Side-chain replacements in a minibinder against 6-carboxy-5,6,7,8-tetrahydropterin synthase

The target is 6-carboxy-5,6,7,8-tetrahydropterin synthase.

Target sequence: MYINRIALEFDAAHRLLRYKGKCESPHGHTFKAEIFLRGESLNEKSFLLDFVEVKQRIGQWIESHWDHAFLLNDQDEELVQALSRVEGARLYLFPGENPSTEVMARRLFEEARRMYGERIWKVRIWESPRQYAEYLEE

Starting binder sequence: MERVREFRGEDYYALRFRLPDGSFRLVATIFRSGSYQVRVFDPDDRLVAAFIRASDDEFELLFPSREDLYEEYKDVIEEAVRRVREERR

The predicted pose of the binder on its target:
């Protein structure tokens, strides 16, 4: 069994709608996303997958969707409407769910699986140096 | 489709368009990363749809309840993206 791990960082703001706590106030983190790959065999160049290519492709997705963006529940009408009128603001909306670290981990896992299939084993997202959530299937 | 305003910042360039029938307004934004967001506003300036286009050729719905607007207006959306890219320089 071969295992690879790739890490990416991005800055984003989010808030959790109807949450009892500080996360109901919009706020930001420097997130760290870790993508874990696994497999039984290597390709003809002795790679599970090319690290540089995987990091670039997933990094481009993060840069286009989450980096320097406001991550919001699409039911958060007040904040969505307010920010939609700010030119240059980047929005990313989650259908009917709060953008918790757990939901973010699942969403990035789903996208990574679309790109690379079952070689994507797990996604871990750190919202601080000491706190993370993971998502995996199987 | 009439271009009615432009906006420019360090990380983005955006154009606002008005449709000839006055039904909706579009704001197409290109970011420094090369990605796009298109926002659709009704005549009362409420956001009713939004779309992302990353470096590939397809839009992703940010607001999936309005997929009908993409299919109805996709040629106008694509033209807006082309114009914002060309005018950004």
């Amino acid at each position: 069994m071969y295992i690879n791990r790739i890490a990416l960082e991005f800055d984003a703001a989010h808030r959790l709608l109807r949450y009892k706590g500080k996360c109901e106030s919009p706020h930001g983190h420097t997130f760290k996303a870790e993508i874990f790959l696994r497999g039984e065999s290597l390709n003809e160049k002795s790679f599970l997958l090319d690290f540089v290519e995987v990091k670039q492709r997933i990094g481009q997705w993060i840069e286009s969707h989450w980096d320097h963006a406001f991550l919001l529940n699409d039911q958060d009408e007040e904040l969505v409407q307010a920010l939609s009128r700010v030119e240059g603001a980047r929005l990313y909306l989650f259908p009917g769910e709060n953008p918790s670290t757990e939901v973010m981990a699942r969403r990035l896992f789903e996208e990574a699986r679309r790109m690379y299939g079952e070689r994507i084993w797990k996604v871990r997202i750190w919202e601080s140096p000491r706190q993370y959530a993971e998502y995996l299937e199987e | 489709m009439e271009r009615v305003r432009e906006f420019r910042g360090e990380d983005y360039y955006a154009l606002r368009f008005r449709l000839p029938d006055g039904s909706f307004r579009l704001v197409a934004t290109i970011f420094r990363s090369g990605s796009y967001q298109v926002r659709v506003f009704d005549p009362d300036d409420r956001l009713v749809a939004a779309f992302i286009r990353a470096s590939d050729d397809e839009f992703e719905l940010l607001f999936p309840s309005r997929e009908d607007l993409y299919e109805e207006y996709k040629d106008v959306i694509e033209e807006a993206v082309r114009r914002v890219r060309e005018e950004r320089r």

All structures and binding outcomes here are computed predictions, and none has been measured experimentally.

With Phe31→Pro/Arg46→Leu/Leu62→Tyr, the binder's predicted interface is far worse than that of the starting design. Originally, Phe31 lies against target Gly88 and Arg90, Leu62 meets target Tyr92, and Arg46 grazes target Gln81. The variant cannot be placed reliably on the target. Proline may distort the third strand, but the three effects cannot be separated.

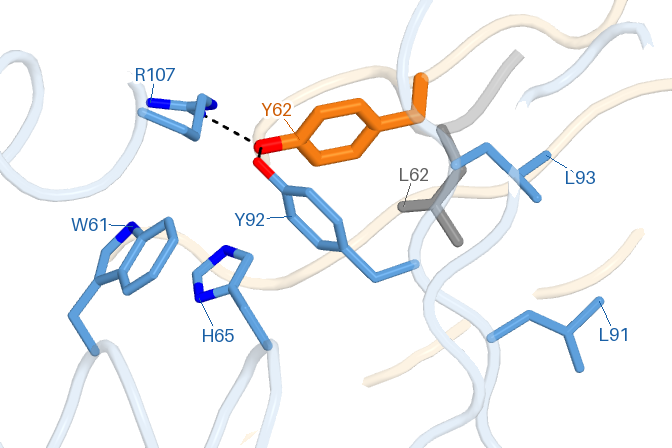
Leu62→Tyr, with the old side chain in gray, the new one in orange, and target residues including His65, Tyr92 and Arg107 in blue. Here and below, any dashes link polar atoms that lie close in one sampled model; the description keeps to bonds found in a majority of the models.

Phe31→Tyr/Phe63→Tyr/Ser65→Arg tightens the binder's modelled hold on the target. Tyr31 still meets target Arg90 and adds a hydrogen bond to the Ala89 backbone. On the sixth strand, where Phe63 touched target Asp74 and Leu93, Tyr63 contacts Val80 and Leu93 and hydrogen-bonds to Glu77 and Gln81. Loop position 65, previously unengaged, now forms salt bridges with target Asp74 and Glu77 and bonds to the Asp74 backbone. The hydroxyls and positive charge plausibly satisfy polar partners while the rings preserve packing. This becomes the best design so far.

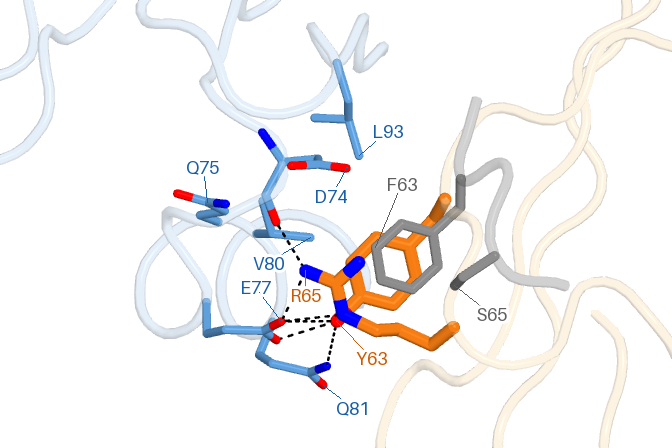
Phe63→Tyr/Ser65→Arg beside target Asp74, Glu77, Val80, Gln81 and Leu93.

Added to that design, Ala50→Leu/Ile52→His makes predicted binding stronger. Both positions lie on the fifth strand. Leu50 reaches target Leu93, where alanine made no lasting contact, and His52 keeps isoleucine's contact with target His65 while bonding to the Ser64 backbone. Extra hydrophobic burial, the new bond or both could account for the gain, and both replacements are carried forward.

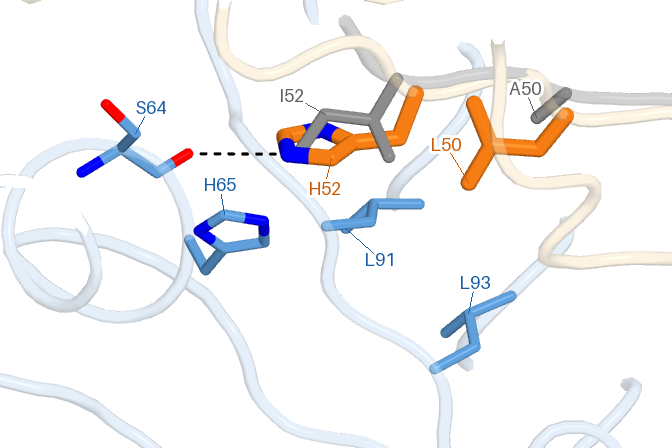
Ala50→Leu/Ile52→His with target Ser64, His65, Leu91 and Leu93.

For Phe7→Arg/Arg65→Thr, the computed consequence is a loss in binding, and the pair is not kept. Phe7, on the first strand, rested against target Glu87, whereas Arg7 finds no stable partner despite its complementary charge. Thr65 gives up the bond to the target Asp74 backbone and the salt bridge to Glu77, probably because it is short and neutral.

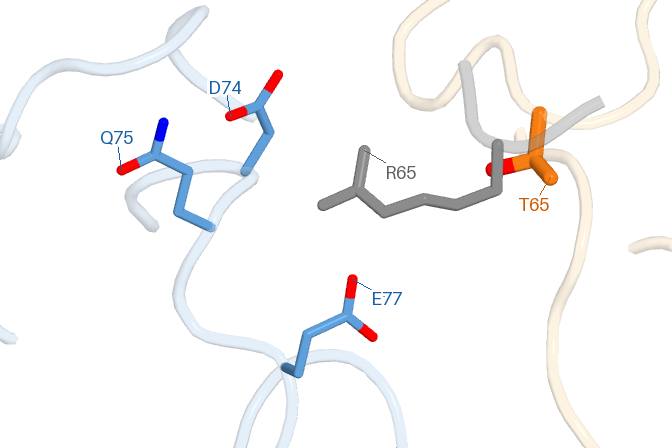
Arg65→Thr near target Asp74, Gln75 and Glu77.

Arg39→Lys/Val40→Ile/His52→Asn is predicted to enhance affinity over the best design so far. On the fourth strand, Lys39 retains arginine's bonds to the backbone of target Ser84 and Ala89, though not Val86. Asn52 keeps the bond to target Ser64 and trades contact with His65 for a hydrogen bond to Arg90. Position 40 has no steady contact before or after. Salt bridges also return between binder Glu60 and target Arg107 and between binder Arg65 and target Asp74. No single replacement can be credited, and all three enter the new best design so far.

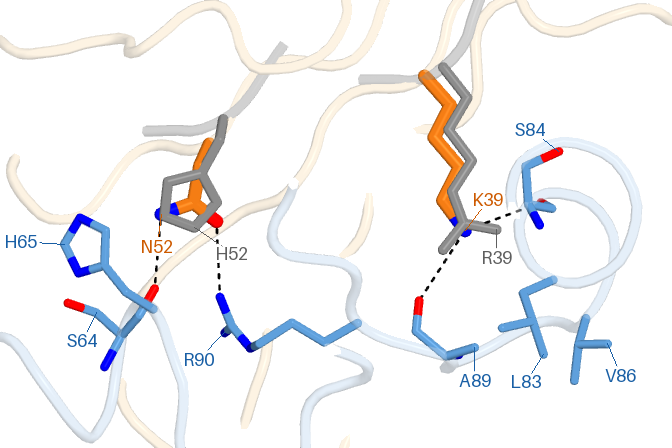
Arg39→Lys/His52→Asn among target Ser64, His65, Ser84, Val86, Ala89 and Arg90.

The modelled interface of Ser33→Asp/Gln37→Phe/Glu60→Lys is far worse than that of the best design so far. Phe37, on the fourth strand, lies against target Arg90 and Leu91 but cannot make glutamine's bond to the Leu91 backbone. Glu60, on the sixth, bonded to target Tyr92 and paired with Arg107, whereas Lys60 brings a like charge close to that arginine. Loop residue Asp33 exchanges contact with target Glu63 for a bond to Ser64 and a salt bridge to Arg90, apparently too little to compensate.

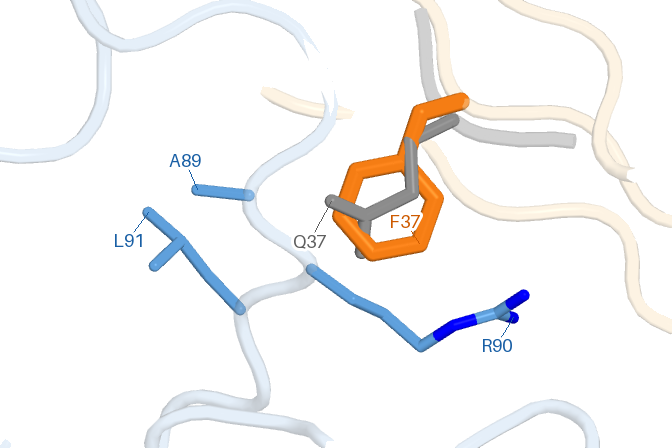
Gln37→Phe beside target Ala89, Arg90 and Leu91.

Arg3→Leu/Asn52→His leaves the predicted hold about as it was, so the best design so far stands. Position 3 has no lasting target contact in either form. His52 keeps the bond to the target Ser64 backbone and touches His65 instead of bonding to Arg90. The two residues seem roughly interchangeable at position 52, which suggests that asparagine alone does not explain the earlier gain.

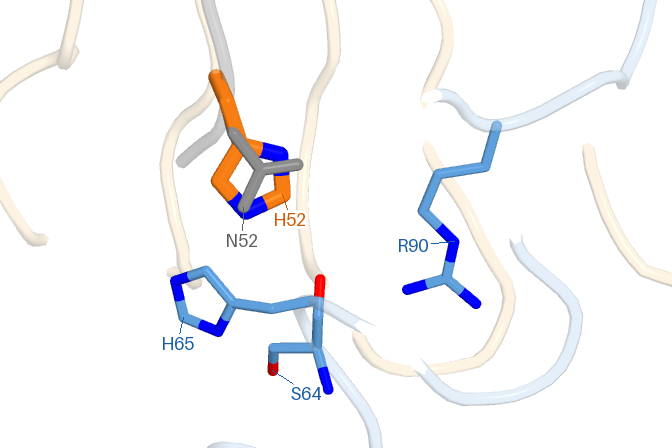
Asn52→His with target Ser64, His65 and Arg90.

Leu26→Ala/Ser33→Asp/Leu69→Ala makes computed binding weaker. Asp33 bonds to target Gln60 in place of serine's contact with Glu63. Positions 26, on the third strand, and 69, in a helix, do not engage the target, yet binder Phe7 and Tyr12 lose contact with target Glu87, and binder Tyr31 bonds to target Arg90 instead of Ala89. Trimming the leucines may disturb the binder's own packing, although the contacts do not establish this.

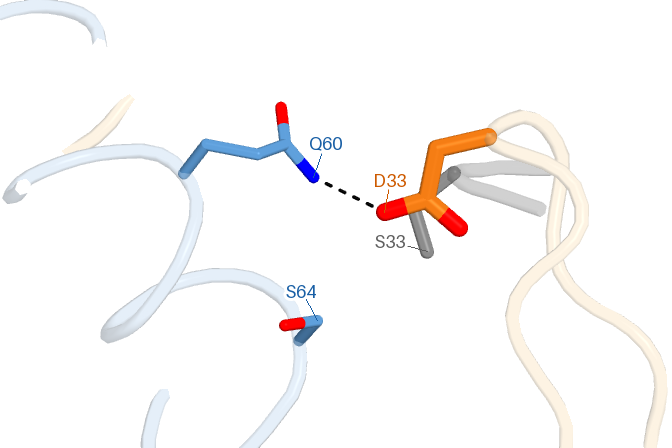
Ser33→Asp near target Gln60 and Ser64, with the old binder superimposed on the new pose.

The expected effect of Tyr31→His/Arg46→Ala/Pro64→Gln on complex formation is a loss. His31 stays against target Arg90 but lacks tyrosine's bond to the Ala89 backbone, presumably for want of reach. Ala46 only brushes target Gln81, on which Arg46 rested. Gln64 loses proline's marginal contact with target Asp74, and the adjacent binder Arg65 also releases that aspartate, so proline may help orient the loop.

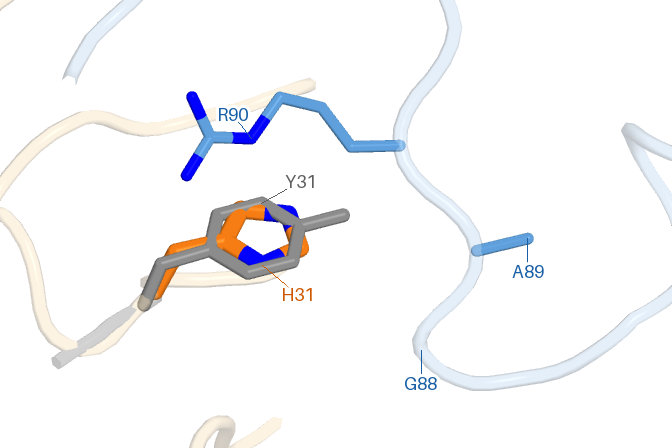
Tyr31→His beside target Gly88, Ala89 and Arg90.

Gln37→His/Leu47→Met/Pro64→Ala is predicted to reduce affinity relative to the best design so far. The direct contacts explain little. His37 preserves the interactions with target Arg90 and Leu91, Met47 preserves those with target Gln81 and Ser84, and Ala64 loses only a glancing contact with target Asp74. Elsewhere, binder Asp45, Leu50 and Asn52 lose contact with target Arg85, Leu93 and Arg90, respectively, suggesting a shift in fit.

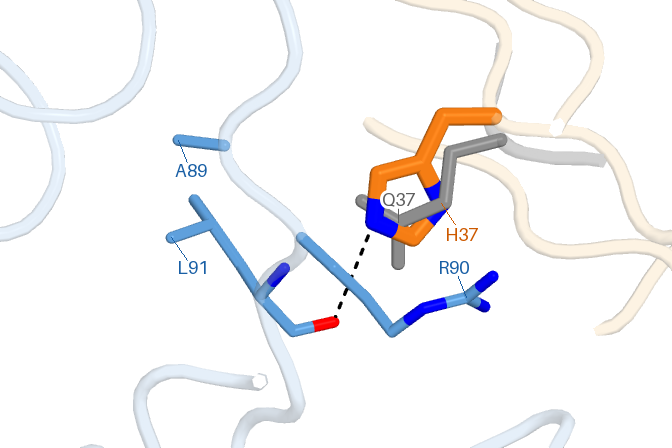
Gln37→His with target Ala89, Arg90 and Leu91.

Lys39→Leu/Asp45→Lys/Leu47→Tyr gives a far poorer predicted interface, and no dependable binding arrangement emerges. Leucine cannot donate lysine's hydrogen bonds to the backbone of target Ser84 and Ala89. Loop residues Asp45 and Leu47 bonded through their own backbones to target Arg85 and Gln81, so a positive charge near that arginine and a bulkier ring may also interfere.

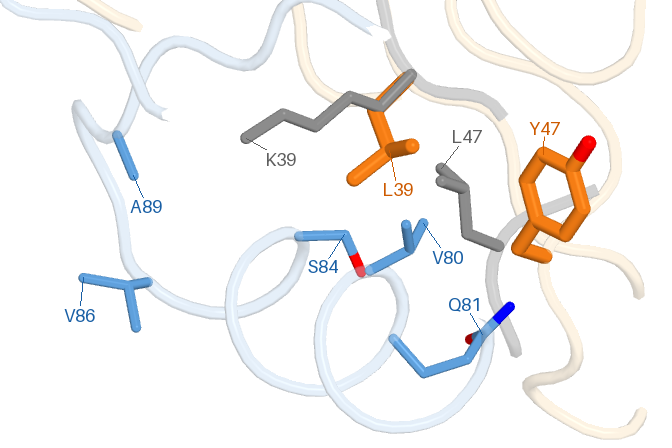
Lys39→Leu/Leu47→Tyr near target Gln81, Ser84 and Ala89, with the variant superimposed on the earlier pose.

Phe7→Met/Gln37→Val/Glu60→Gln leaves the modelled hold much looser. Met7 still meets target Glu87, but the short, nonpolar Val37 loses both target Arg90 and the bond to the Leu91 backbone. Neutral Gln60 only skims target Tyr92 and Arg107, where glutamate made a hydrogen bond and a salt bridge. Positions 37 and 60 again change together, so their separate contributions are unresolved.

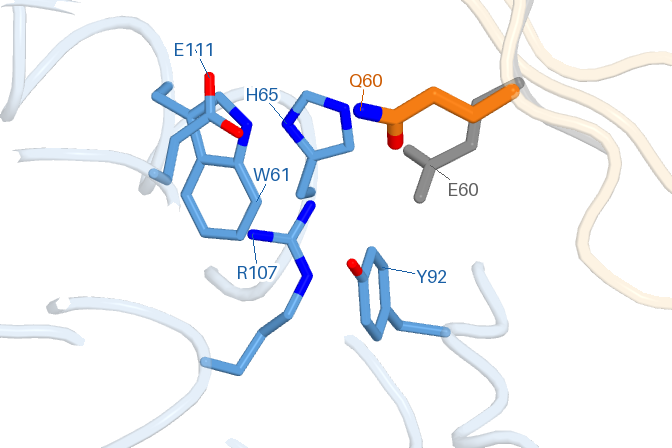
Glu60→Gln among target Trp61, His65, Tyr92, Arg107 and Glu111.

Phe7→Glu/Tyr12→Asp/Phe41→Leu makes predicted binding far weaker. The rings of Phe7 and Tyr12 covered target Glu87, with the tyrosine also reaching Gly88, and neither acidic replacement keeps a contact. Repulsion from that glutamate is a plausible cause. On the fourth strand, Leu41 scarcely reaches target Ser84, against which the larger phenylalanine rested.

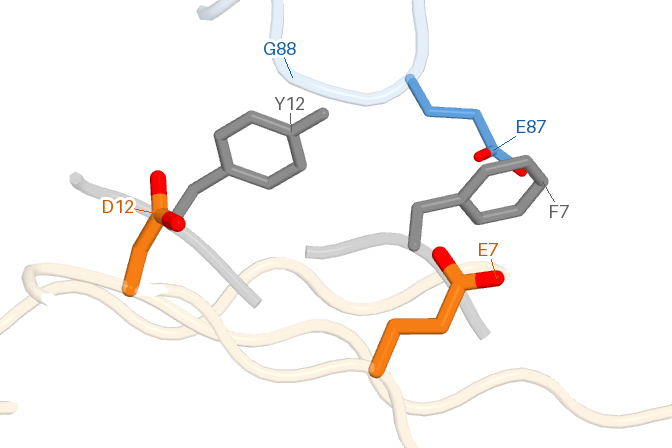
Phe7→Glu/Tyr12→Asp beside target Glu87 and Gly88.

For Tyr12→Thr/Lys39→Ile/Leu62→Phe, the computed result is a large loss in binding, with no trustworthy placement of the binder. The replacements remove the ring that met target Glu87 and Gly88, remove the amine that bonded to target Ser84 and Ala89, and enlarge the side chain beside target Tyr92. The result fits a need for a hydrogen-bond donor at position 39 without isolating it.

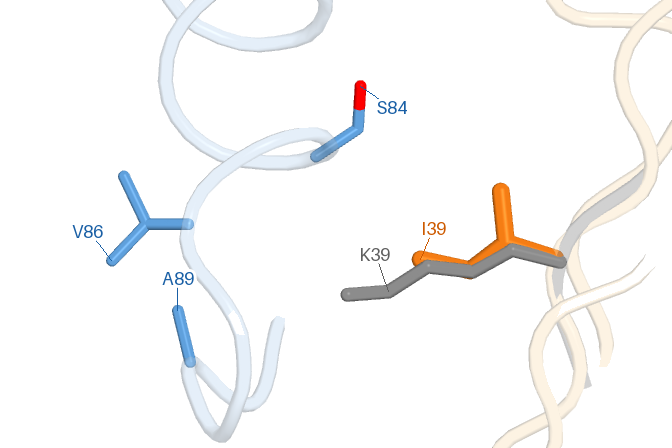
Lys39→Ile near target Ser84, Val86 and Ala89, with the variant superimposed on the earlier pose.

Tyr31→Gln/Leu47→Ile/Arg65→Met is predicted to reduce affinity greatly. Gln31 keeps contact with target Arg90 but not the bond to Ala89, and uncharged Met65 engages neither target Asp74 nor Glu77. Ile47 retains leucine's interactions with target Gln81 and Ser84, making the other two replacements the likelier causes.

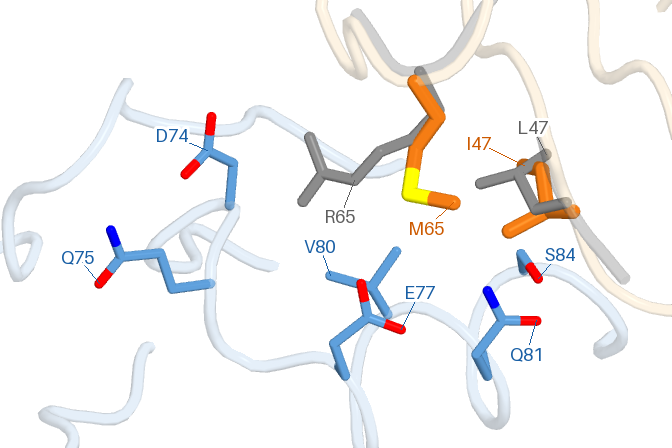
Leu47→Ile/Arg65→Met with target Asp74, Glu77, Gln81 and Ser84.

The interface computed for Gln37→Tyr/Lys39→Ser/Tyr63→Val is far worse than that of the best design so far, and the complex is too uncertain for new contacts to be assigned. Ser39 is probably too short to bridge target Ser84 and Ala89, and Tyr37 may not reproduce glutamine's bond to target Leu91. Val63 lacks both the ring that met target Val80 and Leu93 and the hydroxyl that bonded to Glu77 and Gln81.

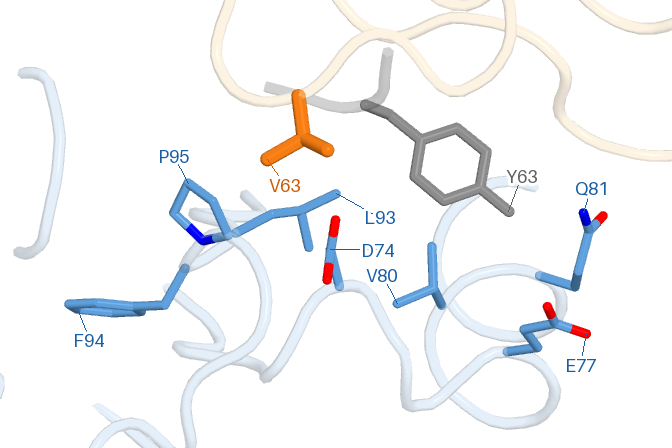
Tyr63→Val near target Glu77, Val80, Gln81 and Leu93, with the variant superimposed on the earlier pose.

Arg16→Asn/Tyr31→Gln/Leu50→Ile leaves the predicted hold much looser. On the second strand, Asn16 cannot maintain arginine's salt bridge with target Glu87. Gln31 again touches target Arg90 without bonding to Ala89, and Ile50 keeps target Leu91 but loses Leu93, perhaps because it branches closer to the backbone. All three losses may contribute.

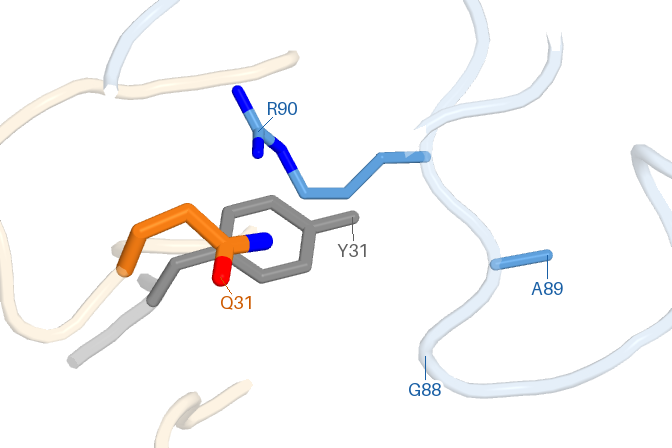
Tyr31→Gln beside target Gly88, Ala89 and Arg90.

The best design overall carries Phe31→Tyr/Arg39→Lys/Val40→Ile/Ala50→Leu/Ile52→Asn/Phe63→Tyr/Ser65→Arg. Its interface is modelled with confidence, and it is predicted to bind far better than the starting design.

Final binder sequence: MERVREFRGEDYYALRFRLPDGSFRLVATIYRSGSYQVKIFDPDDRLVALFNRASDDEFELLYPRREDLYEEYKDVIEEAVRRVREERR

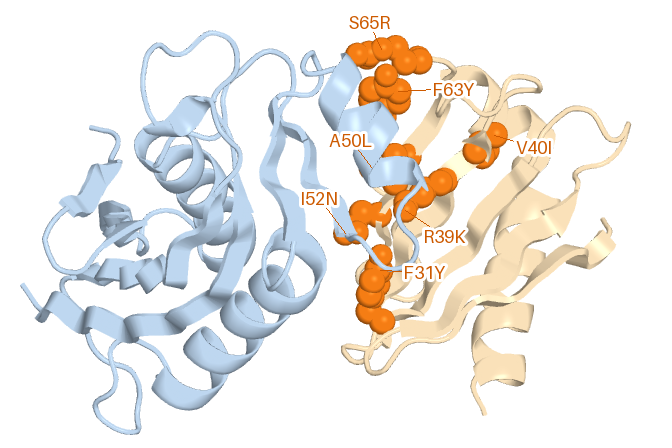
The final complex, with the target in pale blue, the binder in pale orange, and side chains that differ from the start as orange spheres.

The predictions favor a binder that hydrogen-bonds to the target backbone between Ser84 and Leu91, using tyrosine at binder position 31, glutamine at 37, and lysine or arginine at 39. Around these, they favor complementary charges: binder Arg16 against target Glu87, binder Glu60 against target Arg107, and binder Arg65 against target Asp74 and Glu77. The preferred packing comes from aromatic rings at binder positions 7 and 12 over target Glu87, phenylalanine at 41 against target Ser84, and leucine at 50 against target Leu91 and Leu93. Tyrosine at 63 supplies both packing and hydrogen bonds, and either asparagine or histidine at 52 reaches the target Ser64 backbone.

The predictions disfavor designs with nonpolar or short side chains at binder positions 37 and 39, acids facing target Glu87, loss of the tyrosine at 31, or removal or reversal of the paired charges. Trimming binder leucines away from the interface and replacing Pro64 also accompany weaker predicted binding. Because every design changes several residues at once, these preferences are inferences from combinations.